# Designing a minibinder for Breznakia thioredoxin

The target is thioredoxin from Breznakia.

Target sequence: MKRIYLLIIALLLVACTAKKTEDVAIELQPNKGEVVGITLNEVNQMVEDEDSFVVIFSQTYCGSCMSFFSQTDEYTTEVGLRLYDVTLDKEERSETENLELMEKHFSGFQTTPTIYVVSKGEIVGTLDSSKEEPTLDAYKTLLKESGVIK

Starting minibinder: MKKIELSEEEAREFFRDIEEGGPDAEYHAYILPPSDDPDYQKRIYRNKNGEEIKIKLPKKLLRQ

All structures here are computed, and each binding change reflects a model's assessment of the variant's interface, not a measurement.

## The face around target Y61 and C62

The first round, F15L/H28Y/Y30I, was predicted to boost binding greatly, turning a binder the model could not reliably place into the current lead. L15 lay against target Y61, while Y28 rested on target G63 and S64 and hydrogen-bonded to S64. I30 covered target Q59 and C62 and paired its backbone with T112. No single mutation can take the credit.

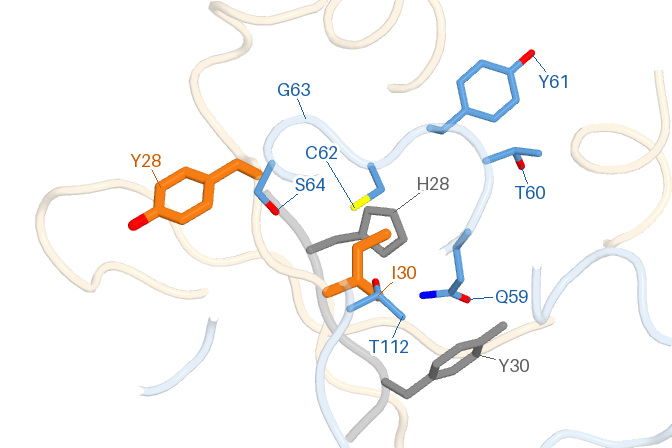
Y30I and H28Y near target Q59, C62, S64 and T112, with the old binder overlaid on the new pose, old side chains gray, new ones orange and target residues blue. Here and below, any dashes link polar atoms that lie close in one sampled model; the description keeps to bonds found in a majority of the models.

L15Q was predicted to diminish binding. Glutamine still reached target Y61, but a polar amide probably suits that ring less well than leucine. Binder P23 also left target M66, S67 and S70, despite new contacts elsewhere.

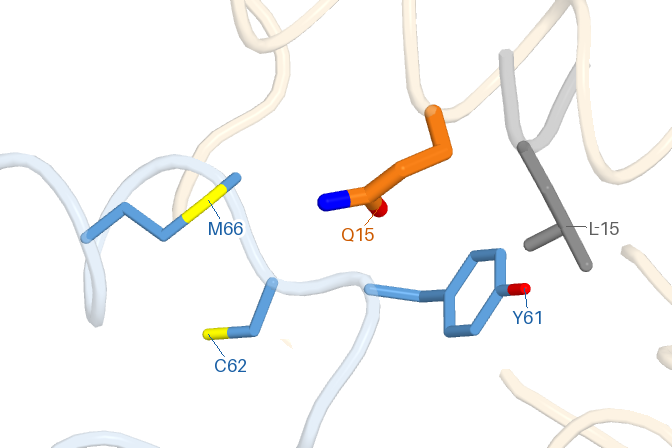
L15Q beside target Y61, C62 and M66.

## The binder's loops and central strand

For G22S/S35H/D36T, the prediction was damaging. H35 lost serine's backbone pairing with target E95 and T96, T36 gave up aspartate's hydrogen bonds to target S94 and T96, and S22 found no lasting partner. Loosening the polar attachment around T96 may explain the decline.

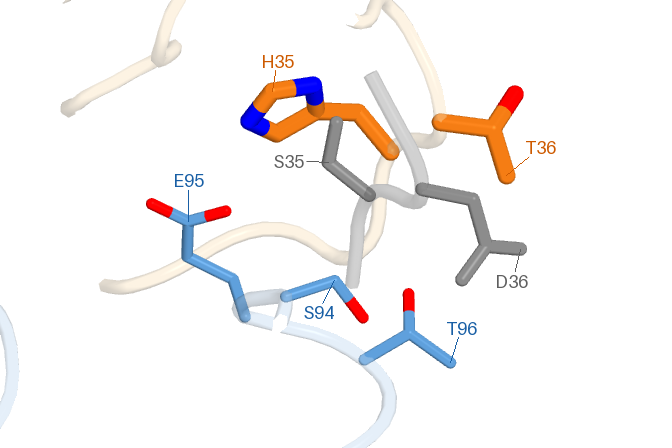
S35H and D36T beside target S94, E95 and T96.

E19L/G22I/L32A was predicted to be severely damaging, leaving no reliable placement. In the lead, E19 touched target Y61, G22 grazed G63 and M66, and L32 lay against Q59 and F109. Alanine plausibly left that last patch underfilled, though the other mutations may have contributed.

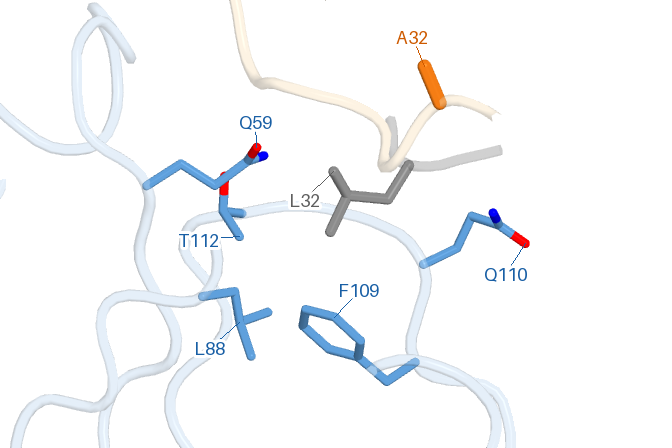
L32A near target Q59, F109 and Q110.

Predicted binding fell with I18L/I30L/Q41R. Both leucines kept the isoleucines' contacts, and R41 replaced a hydrogen bond to target E95 with a salt bridge while also reaching Q59 and D89. Binder P23 again left the target helix around S67, but the contacts do not identify a culprit.

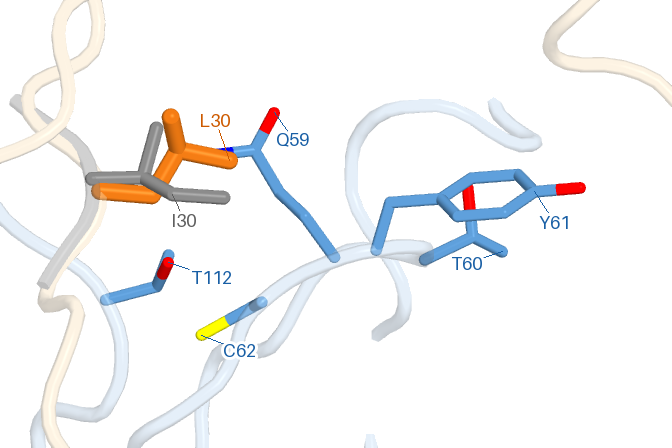
I30L beside target Q59, C62 and T112.

I31T/P34S was predicted to diminish binding sharply, and the pose became uncertain. I31 had only brushed target Q110 and T111, whereas P34 sat against target L99. Serine may have cost both that nonpolar contact and proline's restraint on the loop.

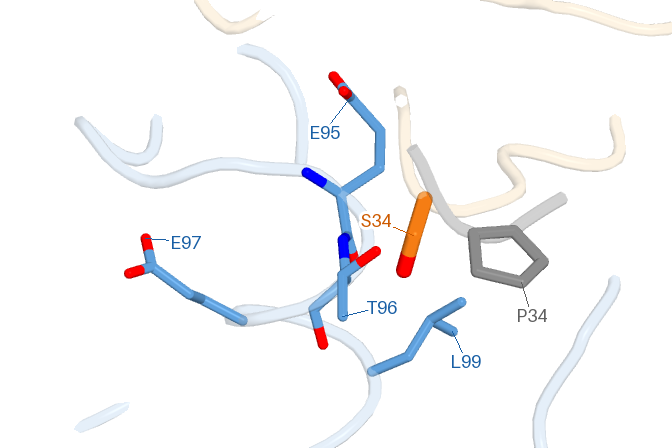
P34S near target E95, T96 and L99, with the variant overlaid on the earlier pose.

L32V was predicted to be advantageous and became the current lead. Valine kept the contact with target F109 and the backbone bond to Q110, but exchanged Q59 for E95 and L99. Its compact, branched side chain seems to fit better between target L99 and F109.

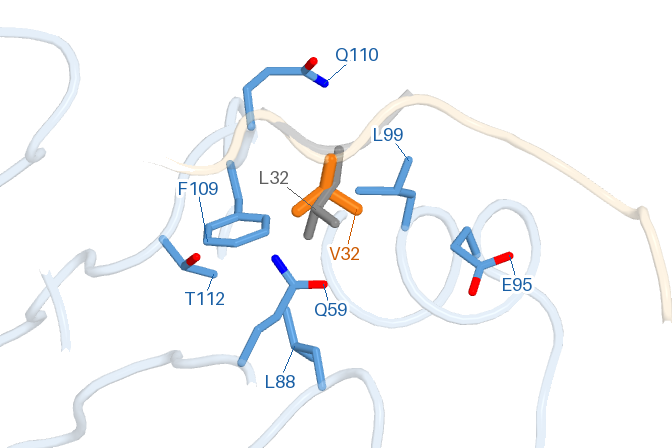
L32V among target Q59, E95, L99, F109 and Q110.

## The helix beginning at target G63

Y28R was predicted to be highly damaging, and the model could no longer settle on a pose. Tyrosine had lain over target G63 and S64, with backbone bonds to both. A flexible, charged arginine is probably a poor substitute for a flat ring over such small residues.

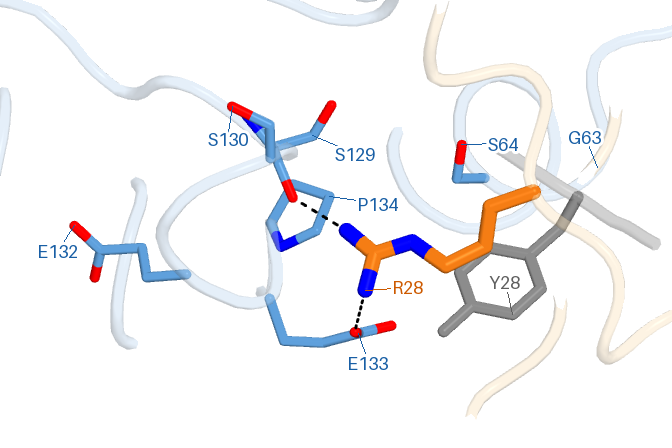
Y28R near target G63, S64 and E133.

Restoring the original residue with Y28H was predicted to diminish binding. Histidine kept the packing and backbone pairing with target G63 and S64, and binder A29 gained a bond to S64. The contacts do not explain the loss, although the larger tyrosine ring may cover this surface better.

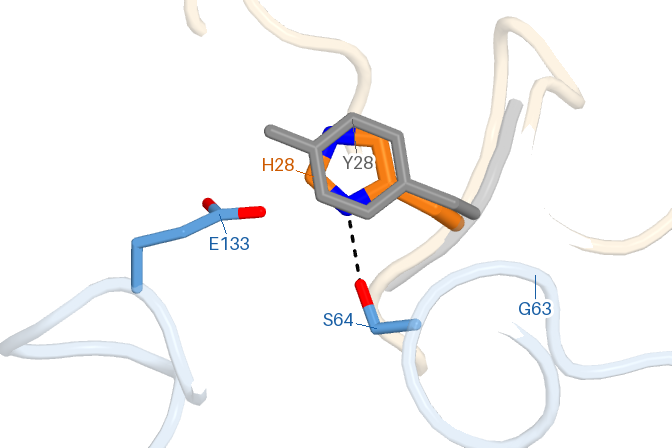
Y28H beside target G63, S64 and E133.

With Y28L/S35L/R43K came a steep predicted loss and no dependable pose. Besides removing the ring, this round altered S35, whose backbone bonded to target E95 and T96, and R43, which bonded to the target T60 backbone and formed a salt bridge with D89. Lysine keeps the charge but lacks arginine's spread of hydrogen-bond donors. Any of these mutations could be responsible.

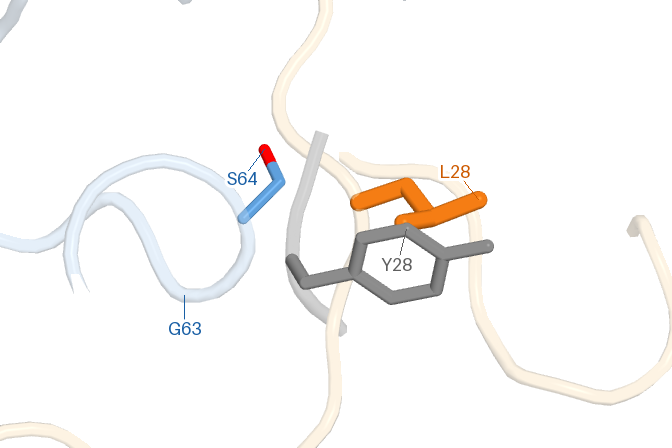
Y28L beside target G63 and S64, with the variant overlaid on the earlier pose.

G22I, now alone, was predicted to be damaging. Isoleucine pressed against target G63 and M66, which glycine had only skimmed, but binder Y28 lost its hold on G63 and binder P23 left S67. The added bulk apparently displaced its neighbours.

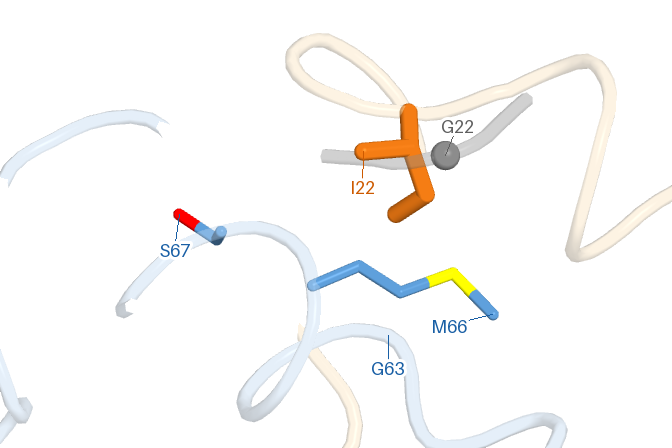
G22I beside target G63, M66 and S67.

## Around target E95, L99 and F109

Q41N was predicted to diminish binding drastically, with no trustworthy placement remaining. Glutamine had leaned on target E95 and hydrogen-bonded to it. Asparagine offers the same amide on a chain one carbon shorter, which suggests that reach matters here.

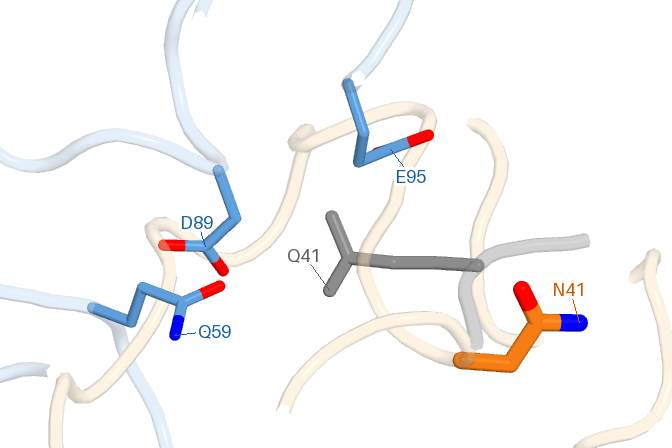
Q41N near target Q59, D89 and E95, with the variant overlaid on the earlier pose.

V32T/P33F was also predicted to be very damaging, and the pose was unresolved. Threonine resembles valine in shape but would bring a hydroxyl to target L99 and F109. P33 had made only glancing contact with target E95 and L99, so phenylalanine may instead have crowded or reshaped the loop.

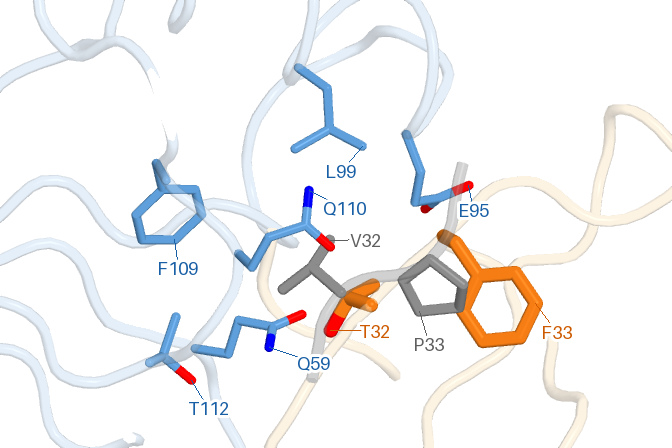
V32T and P33F near target E95, L99 and F109, with the variant overlaid on the earlier pose.

The conservative pair L15I/V32I was predicted to diminish binding. I15 still met target Y61, but I32 touched target Q59 and E95, losing L99, F109 and the backbone bond to Q110. Binder Y28 and D36 lost contacts too. Like leucine, isoleucine may be too large to sit as valine did.

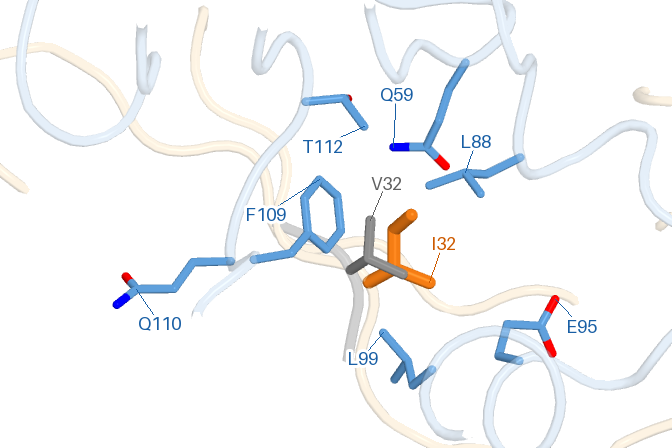
V32I among target Q59, E95, L99, F109 and Q110.

## The strand beside target T112

Heavy damage was predicted for E19S/A29P/L62H, which the model could not place with confidence. Binder E19 and L62 had both flanked target Y61, and A29 had lightly touched target S64 and T112. Proline could distort the strand next to I30's backbone bond, while the other mutations could weaken the enclosure of Y61.

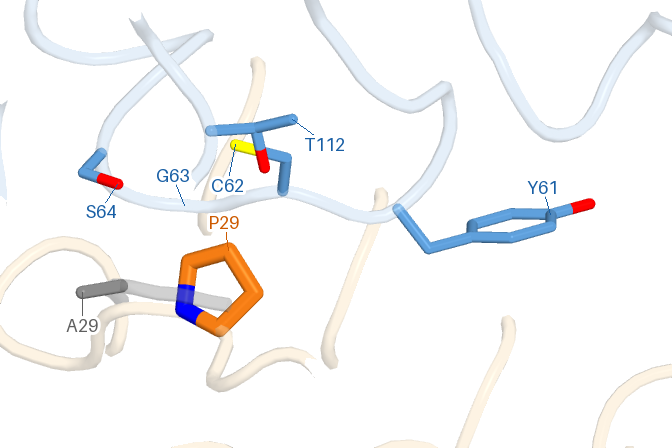
A29P near target Y61, S64 and T112.

A29H/P33V was predicted to boost binding and became the current lead. H29 reached target T111, S129 and S130, a polar patch well suited to histidine, while V33 stayed as peripheral as proline. Binder V32 gained packing against Q110, although Y28 lost its packing on G63 and S64, and P23 left S67. The new contacts point to H29, but it was never tested alone.

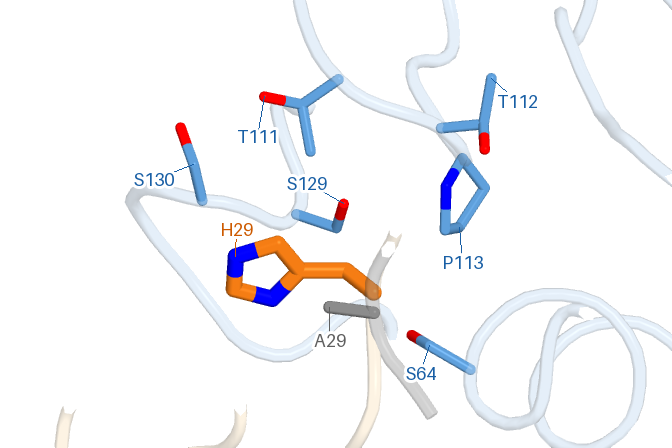
A29H beside target T111, S129 and S130.

E19W/I30L/V33Y was predicted to diminish binding markedly. W19 kept target Y61 and added M66, L30 preserved isoleucine's contacts, and Y33 remained at the margin of target E95 and L99. These contacts do not account for the drop. Both variants carrying I30L fared worse, but each had other mutations.

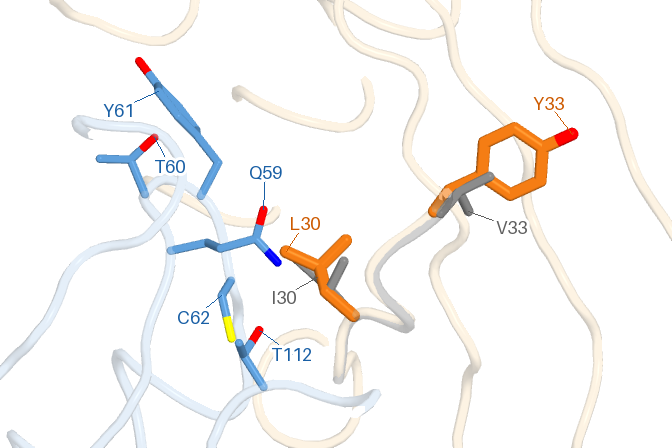
I30L and V33Y, with target Q59, C62 and T112 drawn.

## What the target favors

The best design overall carried F15L/H28Y/A29H/Y30I/L32V/P33V and was predicted to bind far better than the start, with a confidently modelled interface.

Final sequence: MKKIELSEEEAREFLRDIEEGGPDAEYYHIIVVPSDDPDYQKRIYRNKNGEEIKIKLPKKLLRQ

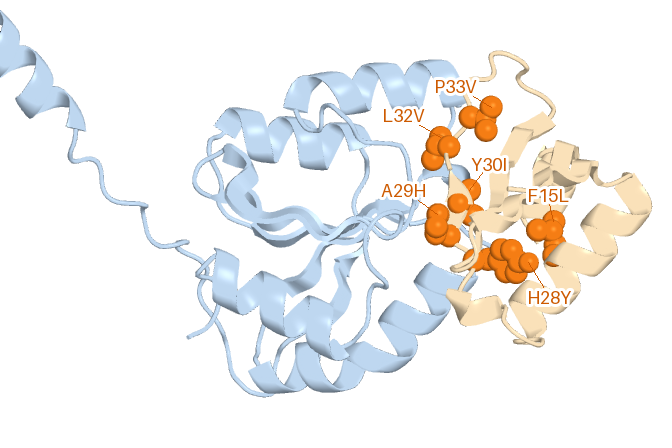
The final complex, with the target pale blue, the binder pale orange and side chains that differ from the start as orange spheres.

The predictions favor a binder whose backbone hydrogen-bonds along the target, from Y28 to target S64, I30 to T112, V32 to Q110, and S35 to E95 and T96. Single mutations support tyrosine at binder position 28, a compact valine at 32 against target L99 and F109, and leucine at 15. That leucine joins binder I18, E19 and L62 around target Y61. Isoleucine at 30, histidine at 29 and proline at 34 also appear suitable, though they were only varied in combination.

On the polar side, the models favor glutamine's reach from binder position 41 to target E95. They also retain salt bridges from binder R43 to target D89 and from binder K59 to target E95, and a hydrogen bond from binder Y45 to the target Y61 backbone.

The predictions argue against bulk at binder position 22, a polar amide at 15, arginine or histidine at 28, a shorter side chain at 41 and a larger one at 32. Added contacts alone were a poor guide, since several variants gained them and still lost predicted binding.